Engineer: How does a small helical binder cover a surface where greasy side chains lie among charges and exposed backbone? That is the problem at this site on the DUF4105 domain-containing protein from Acinetobacter.

The target sequence is: MSKTIRTVPFESDPQYQVPIGLYQISLLIGSSYGDGEHESPYGHTAVAIFTENKDVPVIVYDFGRYGKTYSEELGLGITLNGASSPRGEGILRLWWSFSRYIQGENACGYGTSKTRTTYEYIYYVQPQSVLNIMNFFKKLTDQGIRLNTSDIRTTYKLVDPYFALGPNCTTLSLNAMNVGLRNFTKNSSKYIDSTKVLGRMLSTAMKAKYQEPNYLYLPDNLKDYLESQDVAIKVNVKKFYHSKNQPKLPSERMRR

The starting minibinder is: SAEKRKKLRILRALYRDFKHEFKETIKKIRETSSRRKRRRYIKELRMVRLLMRLALIRIRKVAA

Co-folded model of the target and the binder:
Amino acid sequence: MSKTIRTVPFESDPQYQVPIGLYQISLLIGSSYGDGEHESPYGHTAVAIFTENKDVPVIVYDFGRYGKTYSEELGLGITLNGASSPRGEGILRLWWSFSRYIQGENACGYGTSKTRTTYEYIYYVQPQSVLNIMNFFKKLTDQGIRLNTSDIRTTYKLVDPYFALGPNCTTLSLNAMNVGLRNFTKNSSKYIDSTKVLGRMLSTAMKAKYQEPNYLYLPDNLKDYLESQDVAIKVNVKKFYHSKNQPKLPSERMRR
Amino acid sequence: SAEKRKKLRILRALYRDFKHEFKETIKKIRETSSRRKRRRYIKELRMVRLLMRLALIRIRKVAA
């Protein structure tokens, strides 16, 4: 029997095709954005799982420092400036729409010289890999607290806090990928040594105060690693730019 | 170089995050009536000040 490609439901690309017997997962990497005092230098990382379920064609998982939004929702009177703190509540978001995720993230930096661009790295995997990754996130949400549910996304406060240099959007996404794809970070050591960026003294002091992980993954470091590997597929629609004609999302507030 | 600029971008963002945490911790010190909490916040403030200093030192070393 010849191997054939099947069409998978996909909001913004009806021609999107997946090999029969496999599923797509994507690592989504958002660039830094803004300029001057409005610069946000960290970037962003998310994991997208594409299903064959017409009702839930995709789930985008991202983890971030979104406590400002959840603090307002919880009514706790907590300082709204959590987005600027290196540490805060760790919020996992399950986006029910790929295009809504892209539109929301790529609106970052609107009105500046640099808006966020999202890069998609595609992997075709066995069904068990998808199940393992979904179970990884399910374990996190089972231990967490559901905060909000809408037609756009569901959000959870996780037990683990967020820290801008880890645990962060990139380290959580990599933990998910390592569960689904054996040896995903095998050759990544060159890209994850936090002392090359922070230096020994700063890295040691941050570990003492924040209990920083043994190594640092930032979205740009992950992007560099993925670009160095032959196995990643970089899609023709791998650059999703902000659309001037798209309305701003009414969803989650953008971090500034 | 591009790698140097990337490192500086990250380090400057860290400095801004630490500076914000410093300001928030001062606010907590002023607003709390708890002697125990104030003592804890003062310890946190000292550590954040150290992080700000180390970040500036690292920025200067990378920029050179």
């Amino acid at each position: 029997m010849s191997k054939t490609i099947r069409t998978v439901p996909f909001e913004s690309d009806p021609q999107y095709q997946v090999p029969i017997g496999l599923y797509q997962i994507s690592l989504l990497i958002g660039s830094s954005y803004g300029d001057g005092e409005h610069e946000s230098p960290y970037g962003h990382t998310a994991v997208a799982i594409f299903t064959e379920n017409k009702d839930v064609p995709v789930i985008v998982y991202d983890f971030g420092r979104y406590g400002k939004t959840y603090s307002e929702e919880l009514g706790l009177g907590i300082t709204l400036n959590g987005a600027s703190s290196p540490r805060g509540e760790g919020i996992l978001r399950l986006w029910w729409s790929f295009s809504r995720y892209i539109q929301g993230e790529n609106a970052c930096g609107y009105g500046t010289s640099k808006t966020r661009t999202t890069y998609e790295y595609i992997y075709y995997v066995q069904p068990q890999s998808v199940l393992n990754i979904m179970n990884f996130f399910k374990k996190l949400t089972d231990q967490g607290i559901r905060l909000n549910t809408s037609d756009i996304r569901t959000t959870y406060k996780l037990v683990d806090p967020y820290f801008a240099l880890g645990p962060n959007c990139t380290t959580l996404s990599l933990n998910a990928m390592n569960v689904g794809l054996r040896n995903f970070t095998k050759n990544s050591s060159k890209y994850i040594d936090s002392t090359k960026v922070l230096g020994r003294m700063l890295s040691t002091a941050m570990k003492a105060k924040y209990q920083e992980p043994n190594y640092l993954y930032l979205p740009d470091n992950l992007k560099d690693y993925l670009e160095s590997q032959d196995v990643a597929i970089k899609v023709n629609v791998k650059k999703f730019y902000h659309s001037k004609n798209q309305p701003k999302l009414p969803s989650e507030r953008m971090r500034r | 170089s591009a790698e140097k600029r990337k490192k500086l971008r990250i380090l400057r963002a860290l400095y801004r995050d630490f500076k914000h945490e410093f300001k928030e911790t001062i606010k907590k010190i002023r607003e709390t009536s708890s002697r125990r909490k104030r003592r804890r916040y003062i310890k946190e403030l000292r550590m954040v000040r150290l992080l700000m200093r180390l970040a500036l030192i690292r920025i200067r070393k990378v920029a050179a």

Analyst: It has to bury the nonpolar patches while leaving polar groups a partner, using its two helices. Every structure and binding effect here comes from computer prediction, and none is measured.

Engineer: What happens with Leu51 to Tyr, on the binder's second helix?

Analyst: It underperforms the starting design in silico, so Leu51 stays. Leucine nestles among target Ala205, Met206, Lys209 and Tyr210. Tyrosine loses Tyr210, as does binder Phe18, and binder Glu21 loses its salt bridge to Lys209. Contacts appear elsewhere, but the larger ring probably disturbs this cluster.

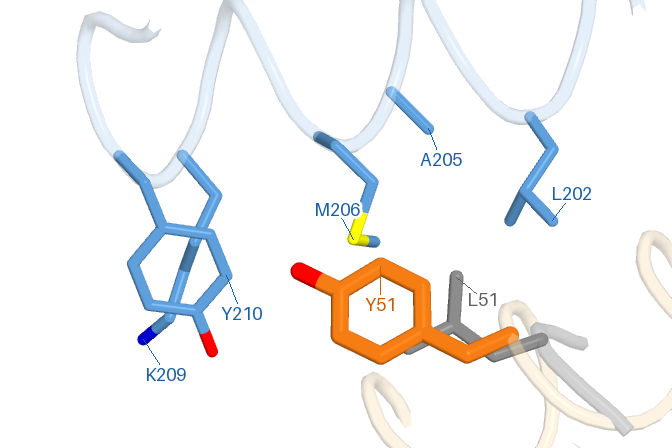
Binder Leu51 to Tyr, with the old side chain gray, the new one orange, and target residues including Met206, Lys209 and Tyr210 blue. Throughout, dashed lines are the polar contacts of just the one model drawn; a bond that most other predictions lack is treated as absent in the text.

Engineer: And Glu21 to Trp on the first helix, with Glu44 to Trp on the second?

Analyst: The pair is predicted to diminish binding and is dropped. Glu21 forms a salt bridge with target Lys209 and a hydrogen bond with Tyr210, while Glu44 only grazes Lys209. The variant cannot be placed reliably, so blaming the loss of Glu21's bonds is an inference.

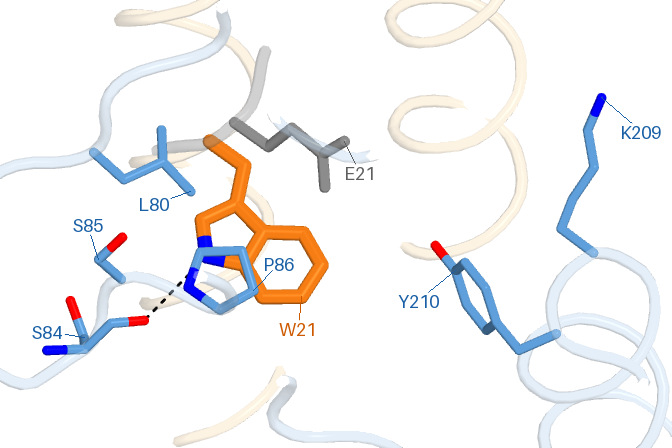
Binder Glu21 to Trp, near target Pro86, Lys209 and Tyr210.

Engineer: What about Lys6 to Arg, early in the first helix?

Analyst: Predicted binding is about the same, and Lys6 stays. Both side chains rest against target Asp220, but only lysine forms a salt bridge with Asp224, suggesting that this bridge contributes little.

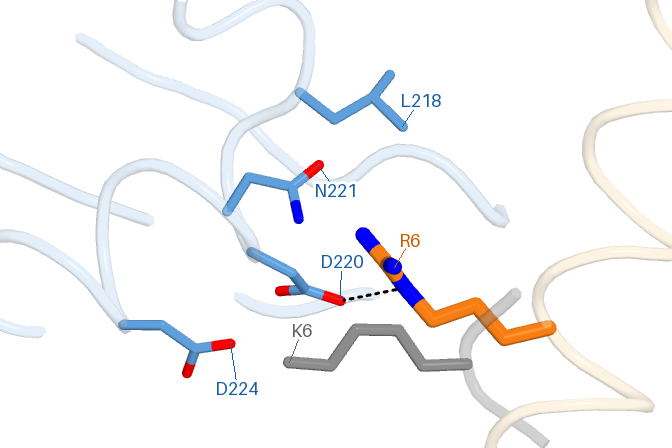
Binder Lys6 to Arg, beside target Asp220 and Asp224.

Engineer: Midway along that helix, how do Asp17 to Gln and Phe18 to Tyr fare?

Analyst: Together they underperform in silico, and neither is kept. Asp17 hydrogen-bonds to target Tyr42 and touches Pro86, while Phe18 lies against Met206 and Tyr210. No dependable bound arrangement emerges. Either glutamine's length or tyrosine's hydroxyl might be hard to accommodate.

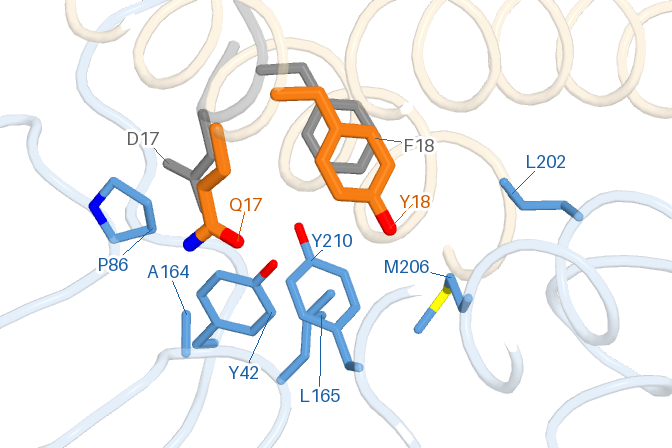
Binder Asp17 to Gln and Phe18 to Tyr, with target Tyr42, Pro86, Met206 and Tyr210.

Engineer: Farther along, what do Lys27 to Ile and Lys28 to Leu do?

Analyst: They are predicted to boost binding, making this the best design so far. Neither lysine has a lasting contact, whereas Ile27 meets target Leu76, and Leu28 meets Tyr70 and Leu74. Covering that nonpolar patch plausibly helps, though neither swap can claim the credit alone. Binder His20, Glu21 and Glu24 also gain polar links to target Ala83, Arg87 and Ser85, respectively.

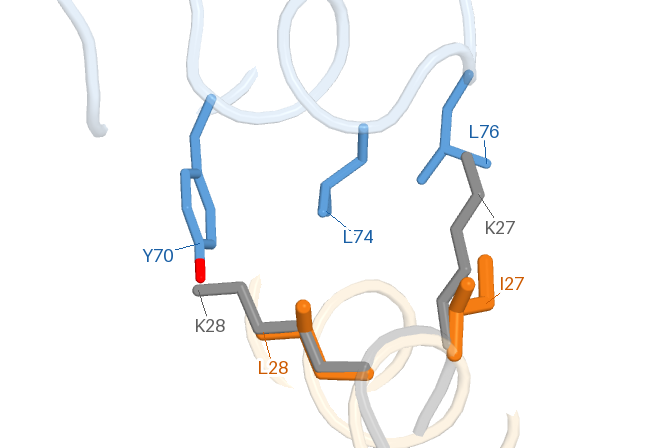
Binder Lys27 to Ile and Lys28 to Leu near target Tyr70, Leu74 and Leu76, with the old binder laid onto the new pose.

Engineer: Building on that, what about Leu54 to Tyr and Arg58 to Ile on the second helix?

Analyst: This design underperforms badly in silico and is set aside. Tyr54 keeps leucine's contacts with target Met201 and Leu202 and adds Ala205. Ile58 touches Leu202 but cannot replace arginine's hydrogen bonds to the backbone of target Lys196 and Val197. Binder Ile10 and Leu11 also lose their packing nearby, so this end of the interface may loosen.

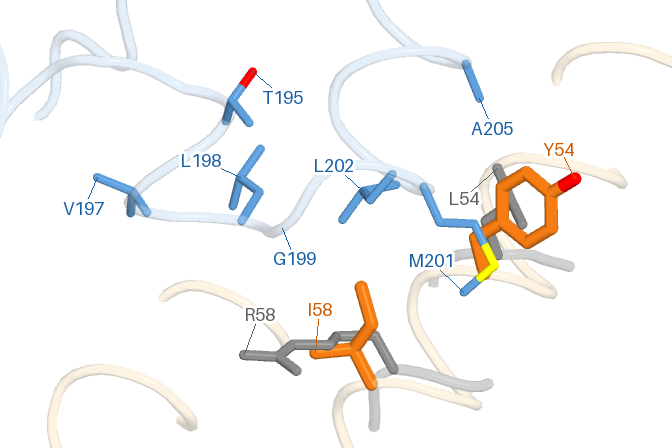
Binder Leu54 to Tyr and Arg58 to Ile, with target Val197, Leu198, Met201 and Leu202.

Engineer: How about His20 to Val on the first helix, plus Met47 to Gln on the second?

Analyst: That outperforms the best design so far in silico, and both swaps carry forward. Valine gives up histidine's hydrogen bonds to the target backbone but still sits against Leu80, Ser85 and Pro86. Gln47 touches target Lys209 as methionine does, and binder Val48 joins it. A compact side chain may suit the loop, and glutamine the polar edge, but their effects cannot be separated.

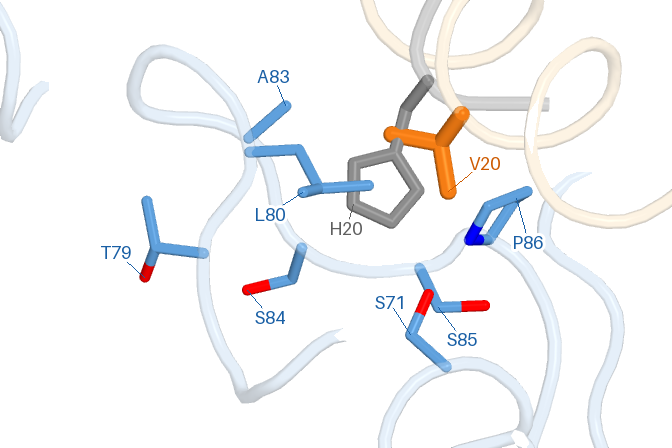
Binder His20 to Val, beside target Leu80, Ser85 and Pro86.

Engineer: What does Asp17 to Asn do by itself?

Analyst: It leaves predicted binding essentially level, so Asp17 remains. Asparagine keeps the contact with target Pro86 and adds hydrogen bonds to the backbone of Ser84 and Arg256. New bonds need not pay off, since they often replace bonds to water.

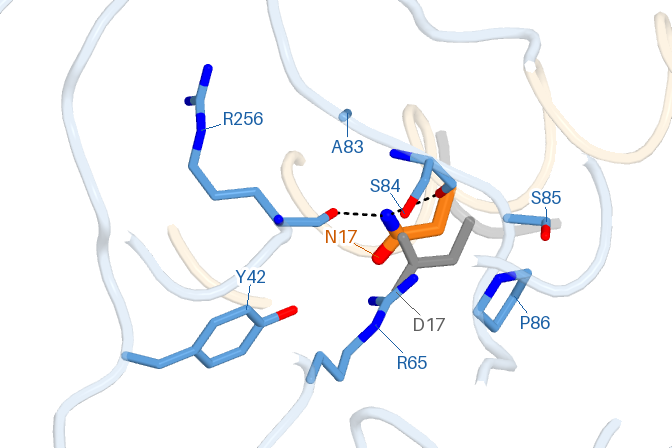
Binder Asp17 to Asn, with target Ser84, Pro86 and Arg256.

Engineer: And Ala13 to Gly, one turn earlier?

Analyst: The swap is predicted to boost binding and joins the best design so far. Alanine leans on target Pro41 and Tyr42. Without its methyl group, the binder backbone at Gly13 and Leu14 hydrogen-bonds to Tyr42. A closer approach may outweigh both glycine's usual cost to a helix and the loss of binder Glu21's bridge to target Lys209.

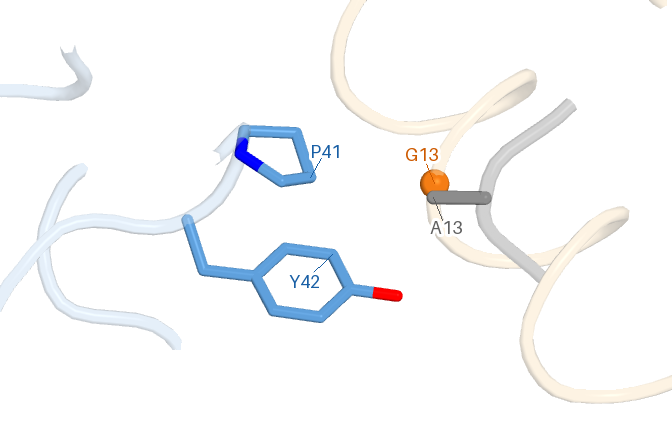
Binder Ala13 to Gly, next to target Pro41 and Tyr42.

Engineer: What about Asp17 to Ser, with Ala55 to Leu on the second helix?

Analyst: They are predicted to diminish binding sharply, and both are discarded. Asp17 hydrogen-bonds to target Tyr42 in the best design so far, while serine bonds to the Ser84 backbone instead. Leu55 presses against target Leu202, which alanine only brushes. The lost bond or the added bulk could be responsible.

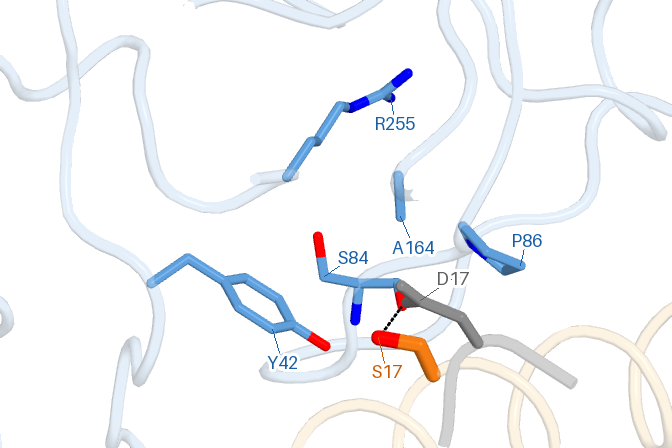
Binder Asp17 to Ser, with target Tyr42, Ser84 and Pro86.

Engineer: How does Glu24 to Leu fare on the first helix?

Analyst: It underperforms in silico, so Glu24 stays. Glutamate lies against target Tyr70 and Leu74 while hydrogen-bonding to Ser71 and Ser85. Leucine touches Tyr70, Ser71 and Leu80 but cannot make those bonds, and binder Glu21 loses its bond to target Tyr210. This spot seems to need a polar tip.

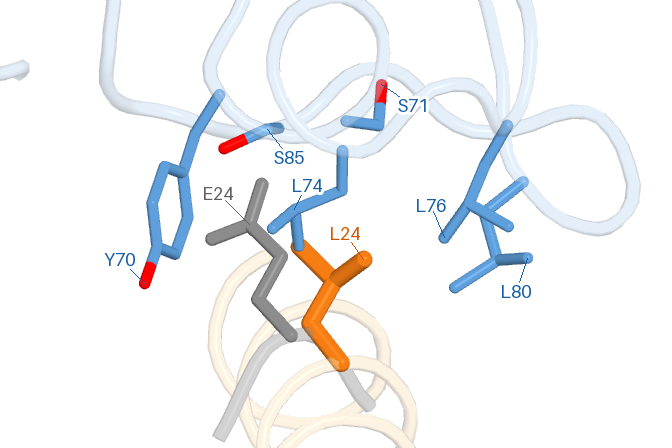
Binder Glu24 to Leu, among target Tyr70, Ser71, Leu80 and Ser85.

Engineer: On the same helix, what about Leu14 to Asp with Glu21 to Trp?

Analyst: In silico, that design underperforms by a wide margin and is dropped. Leu14 bonds through its backbone to target Tyr42, and Glu21 pairs with Arg87 and Tyr210. The variant has no trustworthy pose, but it may bury a new charge while removing a well-partnered one.

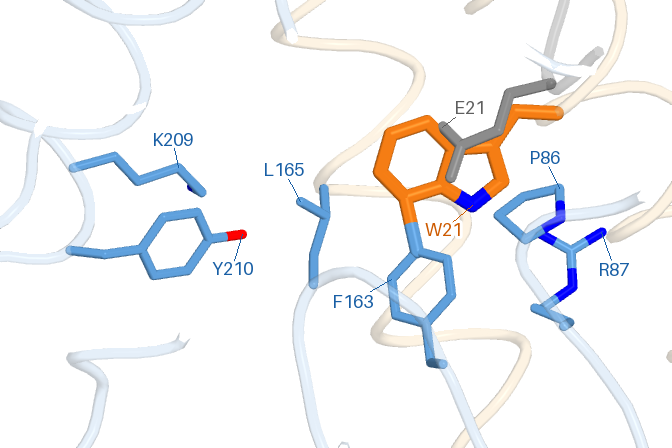
Binder Glu21 to Trp, near target Pro86, Arg87 and Tyr210.

Engineer: And Arg58 to Leu alone?

Analyst: It is predicted to diminish binding, so arginine remains. Leucine still touches target Leu198, but loses Gly199 and the hydrogen bonds to the backbone of Lys196, Val197 and Leu198. Those backbone oxygens apparently favor a hydrogen-bond donor.

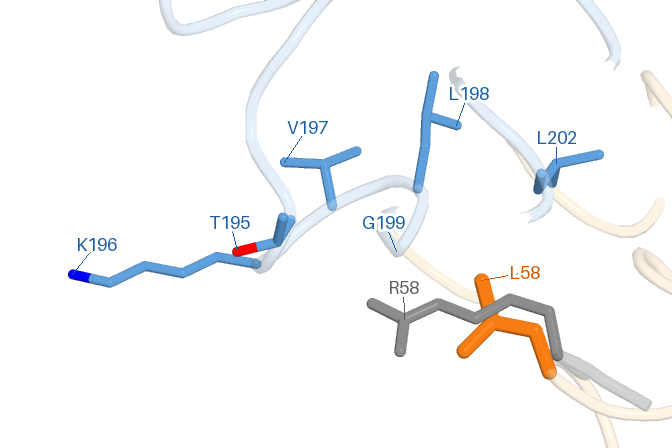
Binder Arg58 to Leu, beside target Lys196, Val197, Leu198 and Gly199.

Engineer: What comes of Leu14 to Gln, with Leu50 to Tyr on the second helix?

Analyst: The pair underperforms heavily in silico and is not kept. Leu50 only skims target Ala205, and Leu14's bond to target Tyr42 uses backbone that glutamine also has. With the variant's placement uncertain, the contacts do not explain the drop.

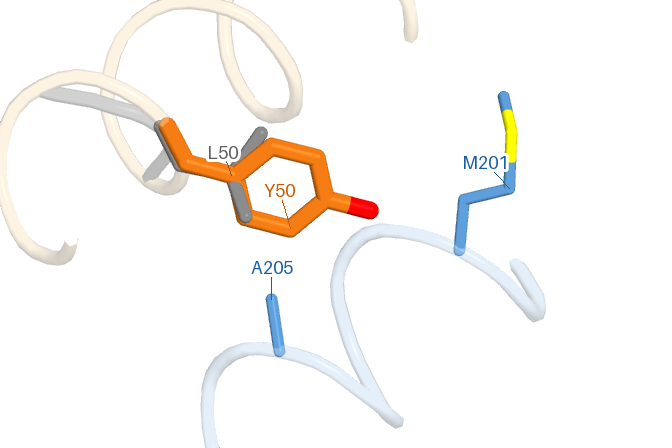
Binder Leu50 to Tyr near target Met201 and Ala205, with the variant laid onto the earlier design's pose.

Engineer: What does Lys6 to Gly do?

Analyst: Predicted binding hardly changes, and Lys6 is retained. Glycine loses the contacts with target Asp220 and Asp224, while binder Arg9 shifts its salt bridge from Asp220 to Glu39. As with arginine here, the Asp224 bridge looks dispensable.

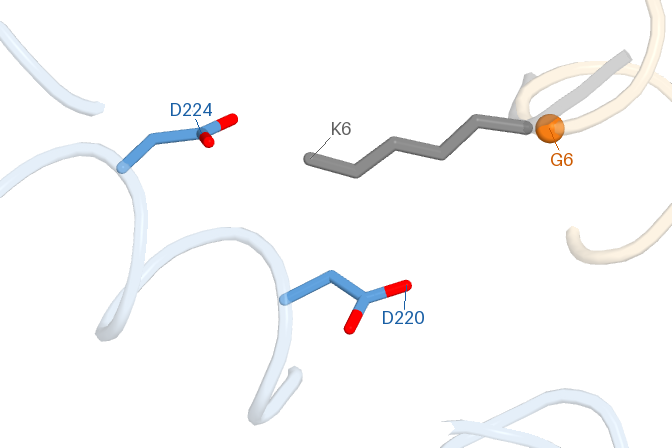
Binder Lys6 to Gly, with target Asp220 and Asp224.

Engineer: How about Leu51 to Gln together with Ala55 to Gln?

Analyst: They are predicted to diminish binding greatly, so neither carries forward. Leu51 fills the patch around target Met206 and Tyr210, and Ala55 lies just within reach of Leu202. No reliable pose emerges, but polar amides probably suit this greasy surface poorly.

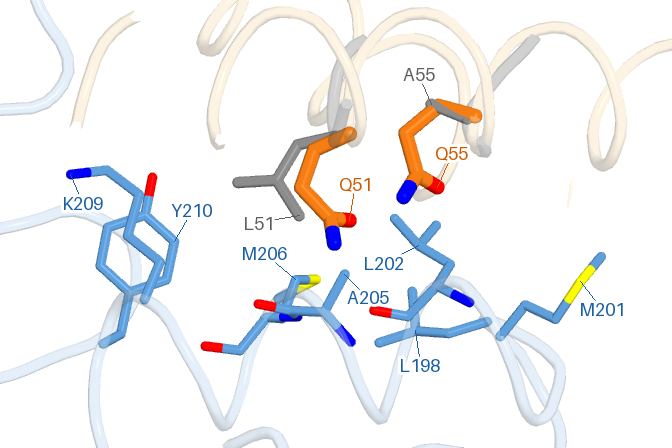
Binder Leu51 to Gln and Ala55 to Gln near target Leu202, Met206 and Tyr210, with the variant laid onto the earlier design's pose.

Engineer: And Glu24 to Ser?

Analyst: It underperforms the best design so far in silico, and Glu24 stays. Serine holds none of glutamate's contacts with target Tyr70, Ser71, Leu74 and Ser85. Taken with the leucine result, this suggests that the position needs both reach and polarity.

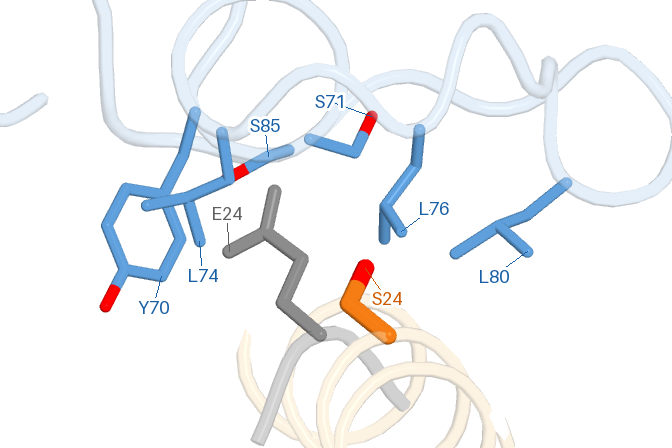
Binder Glu24 to Ser, near target Tyr70, Ser71, Leu74 and Ser85.

Engineer: Which design is best overall?

Analyst: The one combining Ala13 to Gly, His20 to Val, Lys27 to Ile, Lys28 to Leu and Met47 to Gln. It far outperforms the start in silico, and its interface is predicted with confidence.

Its sequence is: SAEKRKKLRILRGLYRDFKVEFKETIILIRETSSRRKRRRYIKELRQVRLLMRLALIRIRKVAA

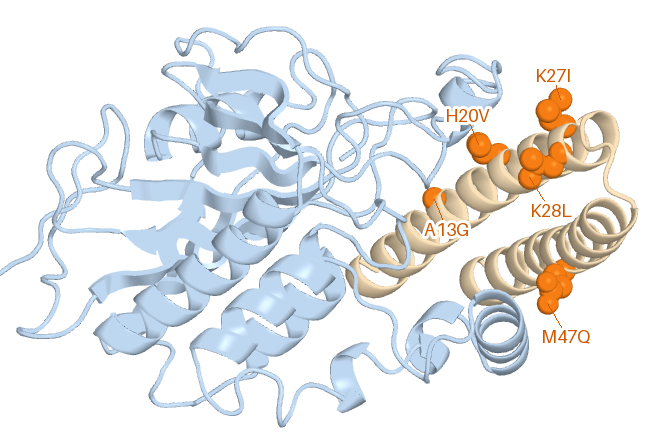
The whole final complex, with the target pale blue, the binder pale orange, and side chains that differ from the start as orange spheres.

Engineer: So what does this target want from a binder?

Analyst: The predictions favor long polar side chains at particular anchors: binder Glu24 for target Ser71 and Ser85, and binder Arg58 for the target backbone from Lys196 to Leu198. Binder Glu21 probably serves target Arg87 and Tyr210 likewise, though it is only changed in pairs. They also favor Gly13, which appears to let the binder backbone reach target Tyr42.

Around those anchors, they favor nonpolar cover: binder Phe18 and Leu51 over target Met206 and Tyr210 and, on the evidence of paired swaps, Val20 at the target's Pro86 loop and Ile27 with Leu28 toward its Leu76 patch. Binder position 6 is tolerant, and position 17 accepts Asp or Asn. The predictions argue against shortening the polar anchors or making them greasy, against tyrosine at 51 and, less certainly, against polar replacements for Leu14 or Leu51.